Side-chain edits in a minibinder against a Comamonas DUF3168 protein

The target is a DUF3168 domain-containing protein from Comamonas, and the sequence used here may be a single domain of it.

Target sequence: MNPNLIDAALESHLLTLPGAPSIAWEDVAFTPTVGQAYLQVNQLRNTPIDHAESLDVREDRGILQVTVVHPAGSGKVAALDLAHKVAQHFALGTRLEFAGGAVTVYHSPDIGTAYPDEGWLRIPVSIRWTTA

The site centers on a helix near the target's amino terminus and extends onto neighboring loops. Facing it is a minibinder of 78 residues with three helices.

Starting binder sequence: GNIEESFKRIARRFAGNPEALKEFLKELAKELKEVEKAVKEAEKSGRTDRALEIKYRIYKMMYEFLFEFLIEQELRSQ

Predicted structure:
Amino acid sequence: MNPNLIDAALESHLLTLPGAPSIAWEDVAFTPTVGQAYLQVNQLRNTPIDHAESLDVREDRGILQVTVVHPAGSGKVAALDLAHKVAQHFALGTRLEFAGGAVTVYHSPDIGTAYPDEGWLRIPVSIRWTTA
Amino acid sequence: GNIEESFKRIARRFAGNPEALKEFLKELAKELKEVEKAVKEAEKSGRTDRALEIKYRIYKMMYEFLFEFLIEQELRSQ
């Protein structure tokens, strides 16, 4: 399946998150607004799975990583609430269809450990997807 | 939040590949029809589904943006 179609489907779905803050896209200049949370997006692609019974059947897998970047200094509650909303938006079984196939979230998203970064608190949300 | 910059980012995935952009637009149009149907069905049940309304609005804006992007690329190739 075309990687750009896969990535576009996932990114388009992220944009539909109710109340989504600004998004910092991979390889695009982004200037954070002081005091406002944002989402950092990275596309992580795993080695494709070729099914031996059919050489034309290919399963692509990867991780859409959505990192909540939240102003530090007020604890973790608001940052975790936003991370939870992202995880719910990509809940297990979320299916994004496009021509000839679909991208499916096959695992409940992982909400990672919060870590500090120069006035910001970062919480990675890892969304595991496949093309089955 | 700068939604148009996000649409530009998605459009760049199809730069130099108008056939892939056409395919994505076909899929987005199908999704828009499904979302519109779901919004209408919720309204018949006396419910408002805010998440579906946002999804419809974002996908419609994206479709219009990407369609203009495709047309501009084709006109420049003349």

All structures and outcomes here are computed predictions, and real binding may differ. Each step makes an edit to the template, meaning the best design so far, and is judged against it.

Step 1. True or false: relative to the template, I10Y is predicted to favor binding. Result: False; it is expected to disfavor binding greatly. In the binder's first helix, I10 rests against target E11. With tyrosine there, the binder can no longer be placed reliably on the target, which suggests that the large aromatic ring does not fit the space isoleucine occupies. The template keeps I10.

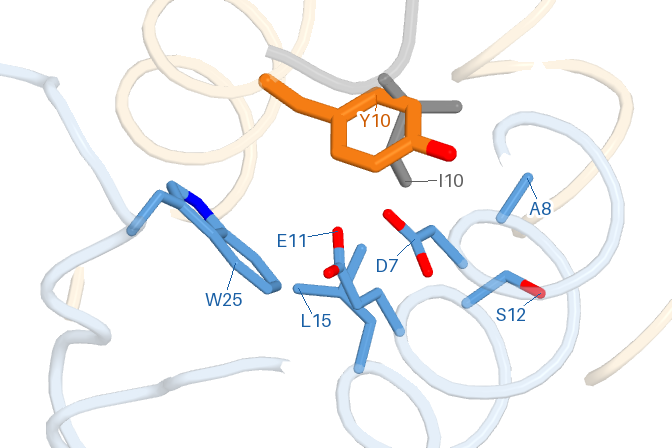
Binder edit I10Y, with the old side chain in gray, the new one in orange, and target D7, A8, E11, S12, L15 and W25 in blue. These views use one predicted model apiece and draw its polar contacts as dashes; the discussion ignores those that don't recur across predictions.

Step 2. If R12P were adopted, would it be worth keeping for binding purposes? Result: No, predicted binding declines sharply. Binder R12 only grazes target V28, yet the proline variant has no dependable docked arrangement. Proline lacks the backbone hydrogen bond donor that a helix relies on, so it probably distorts the first helix. The edit is dropped.

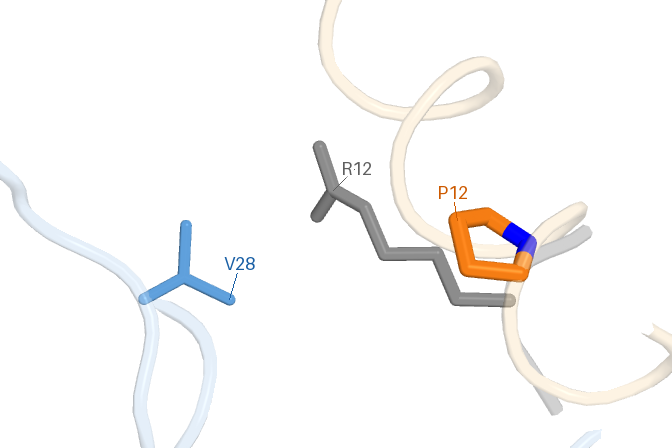
R12P overlaid on the template's pose, beside target V28.

Step 3. Does K55Q render the binder less effective at binding the target? Result: Yes, far less effective in the prediction. K55, in the binder's third helix, lies against target T16, and glutamine does the same. The edit removes a positive charge, but the contacts do not explain so large a decline. K55 stays.

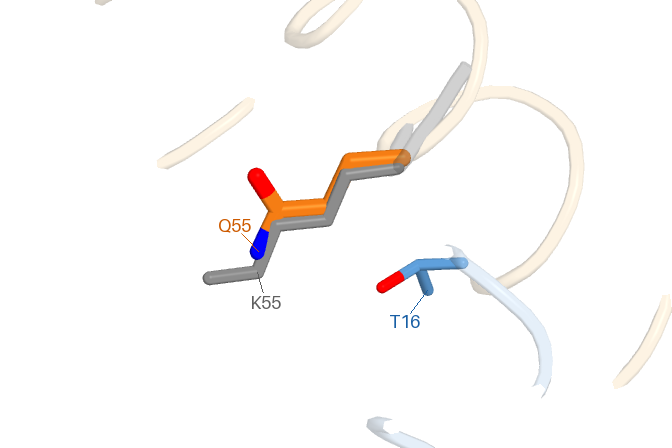
K55Q shown with target T16.

Step 4. What's the binding verdict on R13N? Result: Unfavorable, with much weaker predicted binding. From the first helix, binder R13 hydrogen bonds to target N4, lies along N4, D7 and A8, and forms salt bridges with D7 and E11. Asparagine still touches target N4 and hydrogen bonds to E11, but it is short and neutral. Losing reach and charge beside this acidic patch is the likely cost. Binder R9 also loses its contacts with target E26 and V28, while binder I10 gains one with target L15. The template retains R13.

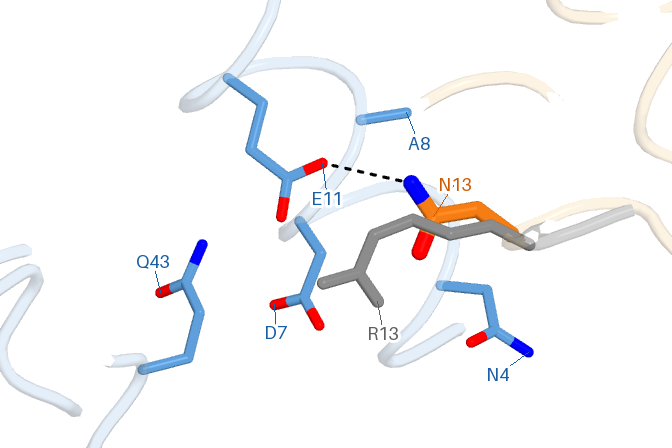
R13N among target N4, D7, A8, E11 and Q43.

Step 5. Does E23M disrupt the binder's association with the target? Result: No, modelled association is essentially unaffected. E23, in the binder's second helix, touches target loop residue A99, as does methionine, so a more hydrophobic side chain seems to add little here. Binder R9 loses touch with target V28 at no evident cost. The edit is not carried forward.

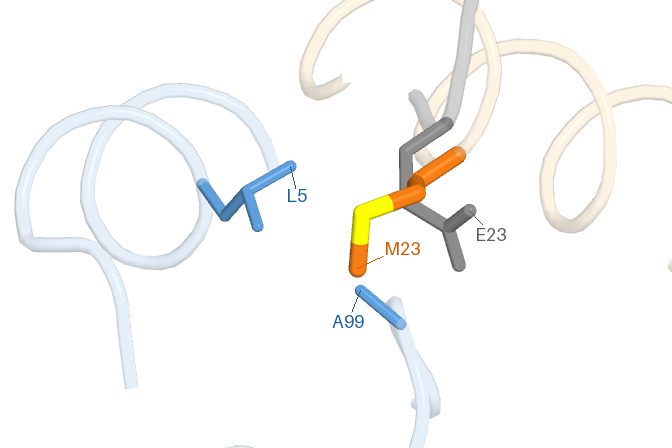
E23M near target L5 and A99.

Step 6. In terms of binding, is the E27I variant an improvement or a regression over the template? Result: Neither; it is predicted to perform on par. Binder E27, in the second helix, meets target F98 and A99. Isoleucine keeps only the F98 contact, while binder K30 gains a salt bridge with target E97. The gain and loss may offset each other, and the template is unchanged.

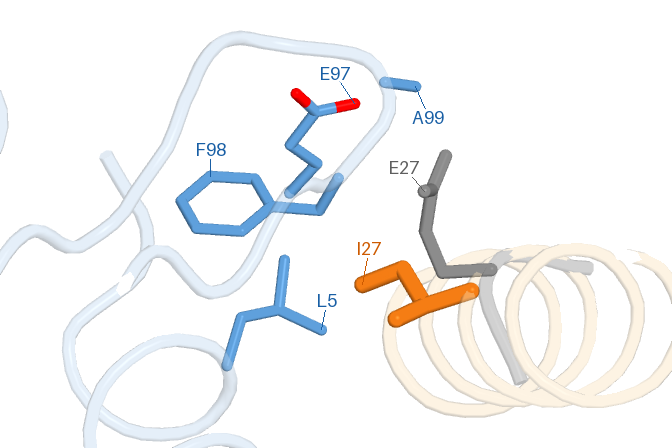
E27I with target L5, E97, F98 and A99.

Step 7. True or false: relative to the template, A20Y is predicted to favor binding. Result: False; it is expected to disfavor binding. A20, in the binder's second helix, scarcely reaches target N2 and L5. Tyrosine makes fuller contact with them, while binder R9 parts from target V28. The added contact does not pay off, perhaps because the rigid ring or its hydroxyl suits this spot poorly. The edit is discarded.

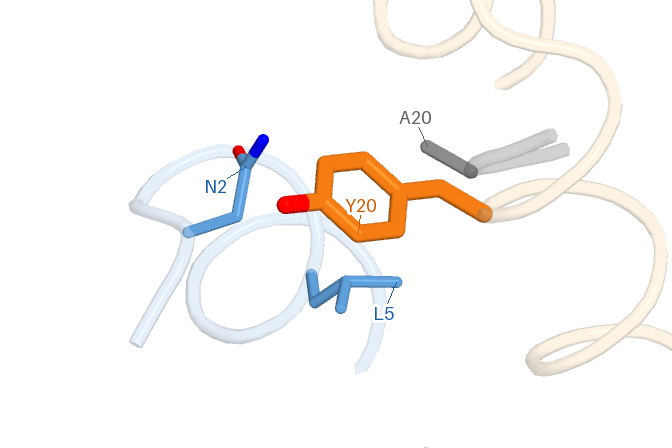
A20Y beside target N2 and L5.

Step 8. If A51Y were adopted, would it be worth keeping for binding purposes? Result: No, computed binding declines with it. Binder A51, in the third helix, only brushes target loop residue P18, whereas tyrosine presses against it. Aromatic rings often pair well with proline, so this contact leaves the decline unexplained. A51 remains.

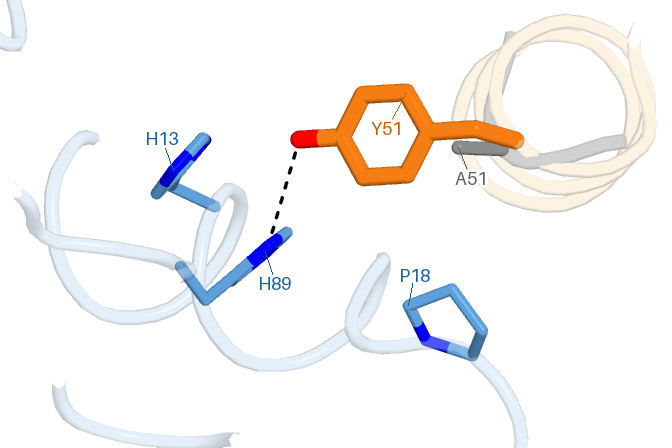
A51Y with target H13, P18 and H89.

Step 9. Does E27V render the binder less effective at binding the target? Result: No; it is predicted to be about equally effective. Like isoleucine at this second-helix position, valine keeps the contact with target F98 and gives up A99, and binder K30 again pairs with target E97. The position appears tolerant of both acidic and branched hydrophobic side chains. The template keeps E27.

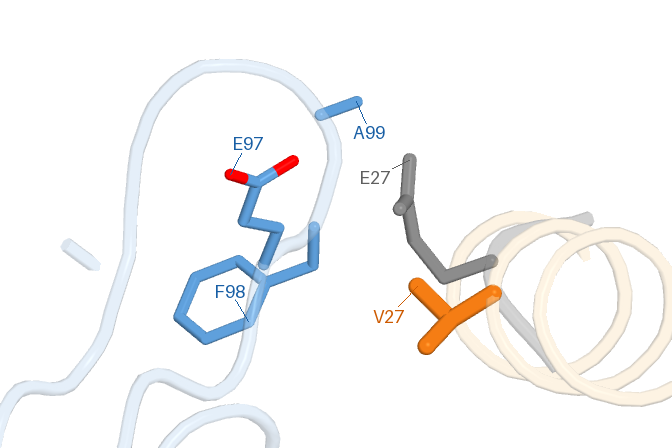
E27V next to target E97, F98 and A99.

Step 10. What's the binding verdict on I10V? Result: Unfavorable, with far weaker binding expected. Binder I10 sits against target E11, but valine, shorter by a carbon, only skims A8, E11 and S12. Taken with I10Y, this suggests a closely fitted space where both a smaller and a larger side chain are costly. I10 is retained.

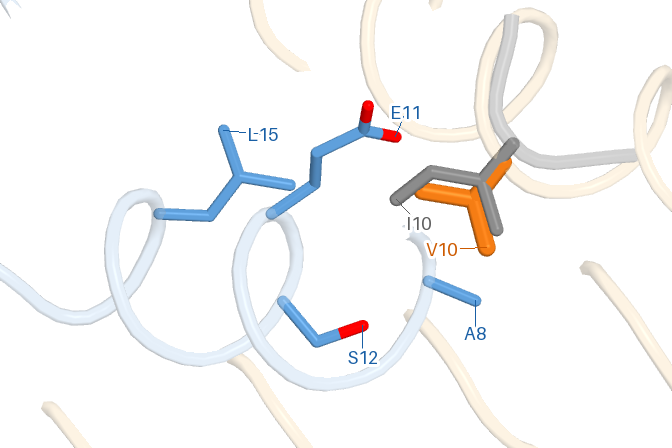
I10V facing target A8, E11, S12 and L15.

Step 11. Does F24V disrupt the binder's association with the target? Result: Yes, predicted association is severely disrupted. F24, in the binder's second helix, covers target L5 and A8, a hydrophobic patch on the target helix. The valine variant yields no trustworthy placement, plausibly because the small side chain cannot span the gap that the ring fills. F24 stays.

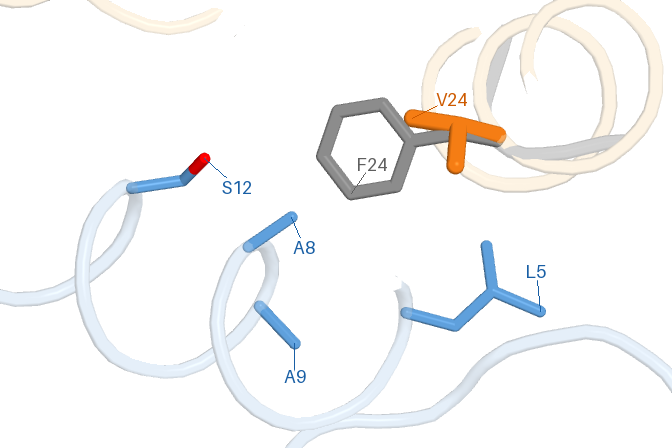
F24V overlaid on the template's pose, with target L5, A8, A9 and S12.

Step 12. In terms of binding, is the F14Y variant an improvement or a regression over the template? Result: A large predicted regression. Binder F14 reaches target L5 and A8 from the first helix, and with tyrosine the binder's position on the target becomes uncertain. The only addition is a hydroxyl, which may be crowded or lack a hydrogen bond partner in these nonpolar surroundings. The edit is dropped.

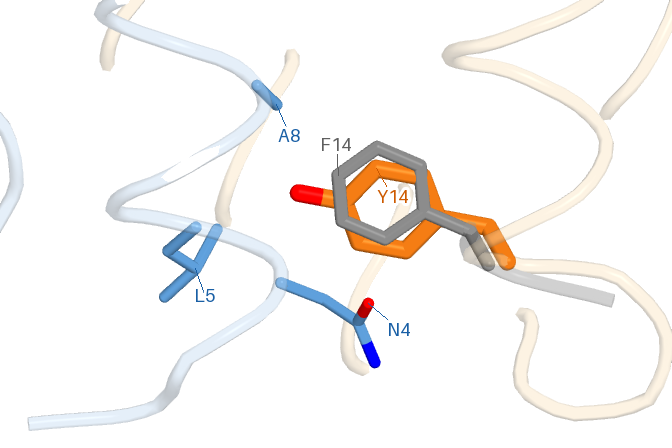
F14Y overlaid on the template's pose, with target N4, L5 and A8.

Step 13. True or false: relative to the template, R13K is predicted to favor binding. Result: False; it is expected to disfavor binding. Lysine preserves the binder's packing along target N4, D7 and A8 and the salt bridge with E11, but loses the bridge to D7 and the hydrogen bonding to N4. Contacts of binder R9 with target V28 and binder I10 with target E11 also disappear. The decline is milder than with asparagine, suggesting that length and charge help but cannot replace arginine's broad guanidinium group. R13 remains.

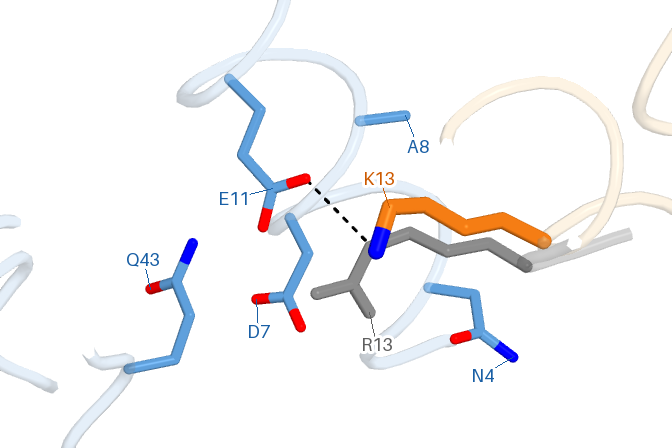
R13K among target N4, D7, A8, E11 and Q43.

Step 14. If Y59L were adopted, would it be worth keeping for binding purposes? Result: No, modelled binding falls steeply. Y59, in the binder's third helix, spans target S12 and T16, while leucine reaches only T16. Other contacts shift: binder I10 meets target S12, binder M62 meets target L15, and binder R9 trades target V28 for E26. These apparently cannot make up for the broad ring lying on the target helix. The template keeps Y59.

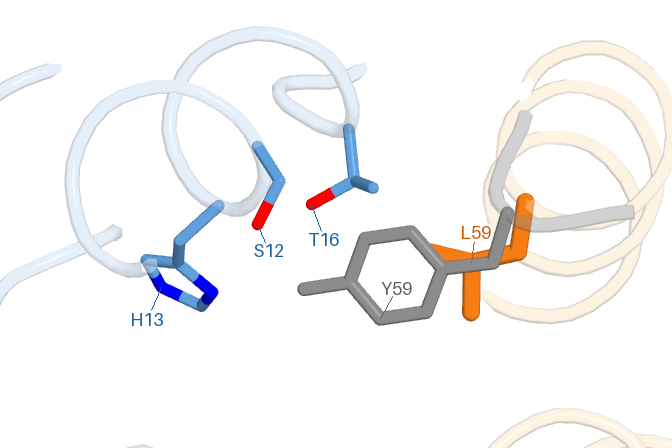
Y59L beside target S12, H13 and T16.

Step 15. Does A20L render the binder less effective at binding the target? Result: No, it is predicted to be more effective. Where alanine in the second helix hardly reaches target N2 and L5, leucine settles against them. Tyrosine touches the same residues and fares worse than alanine, so the benefit probably comes from a moderately sized aliphatic side chain fitting against target L5. A20L joins the template.

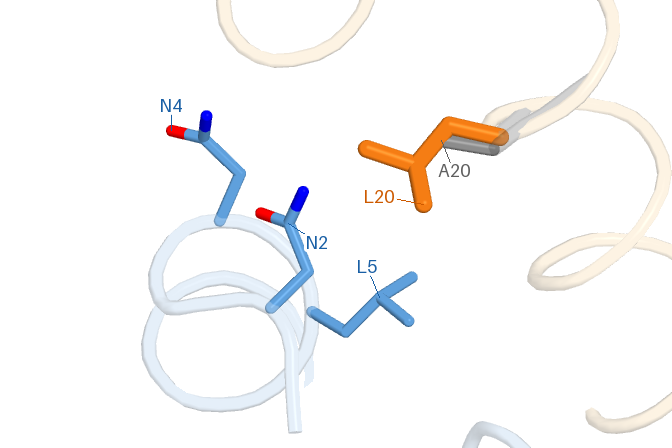
A20L with target N2, N4 and L5.

Step 16. What's the binding verdict on R9H? Result: Favorable, with stronger predicted binding. In the template carrying A20L, R9 of the binder's first helix forms salt bridges with target E11 and D27 and leans on W25 and V28. Histidine keeps the W25 contact and hydrogen bonds to E11, giving up the rest. Its compact ring may fit better between these target residues, though the contacts alone do not explain the gain. R9H is carried forward.

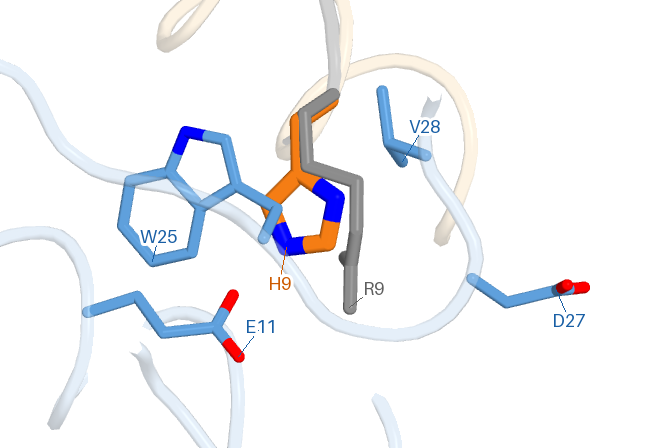
R9H with target E11, W25, D27 and V28.

The best design overall combines R9H/A20L. It is predicted to bind better than the starting design, and its interface is modelled with confidence.

Final binder sequence: GNIEESFKHIARRFAGNPELLKEFLKELAKELKEVEKAVKEAEKSGRTDRALEIKYRIYKMMYEFLFEFLIEQELRSQ

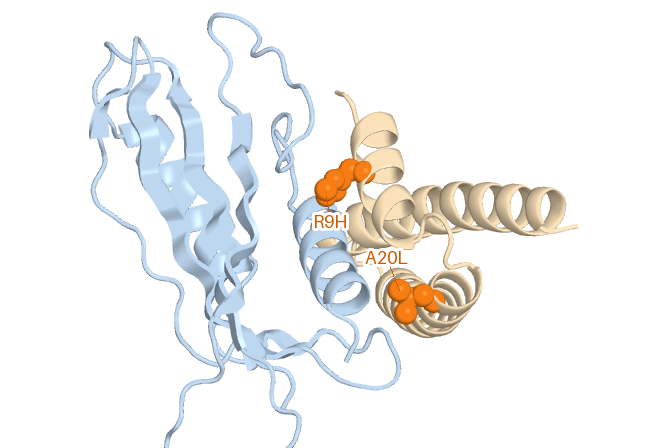
The whole final complex, with the target in pale blue, the binder in pale orange, and the side chains changed by R9H/A20L as orange spheres.

What does this target want from a binder? The predictions favor close nonpolar packing along the target helix. Binder F14, F24 and L20 gather around target L5, with the phenylalanines also covering A8, and binder I10 fits against target E11. Farther along, binder Y59 and K55 meet target T16, and replacing them with leucine and glutamine respectively is very costly. Binder I3, F7 and I58 contact target L15, though no edit tests them.

For polar contacts, the predictions favor arginine at binder position 13, engaging target N4, D7 and E11, and histidine at position 9, beside target E11 and W25. Binder positions 23 and 27, near the target loop bearing F98 and A99, accept the hydrophobic replacements tried without benefiting from them.

The predictions argue against proline at binder position 12 within the first helix, smaller side chains at positions 10, 13, 24 and 59, and tyrosine at positions 10, 14, 20 and 51. They favor side chains matched in size and polarity to the target surface over ones that simply touch more of it.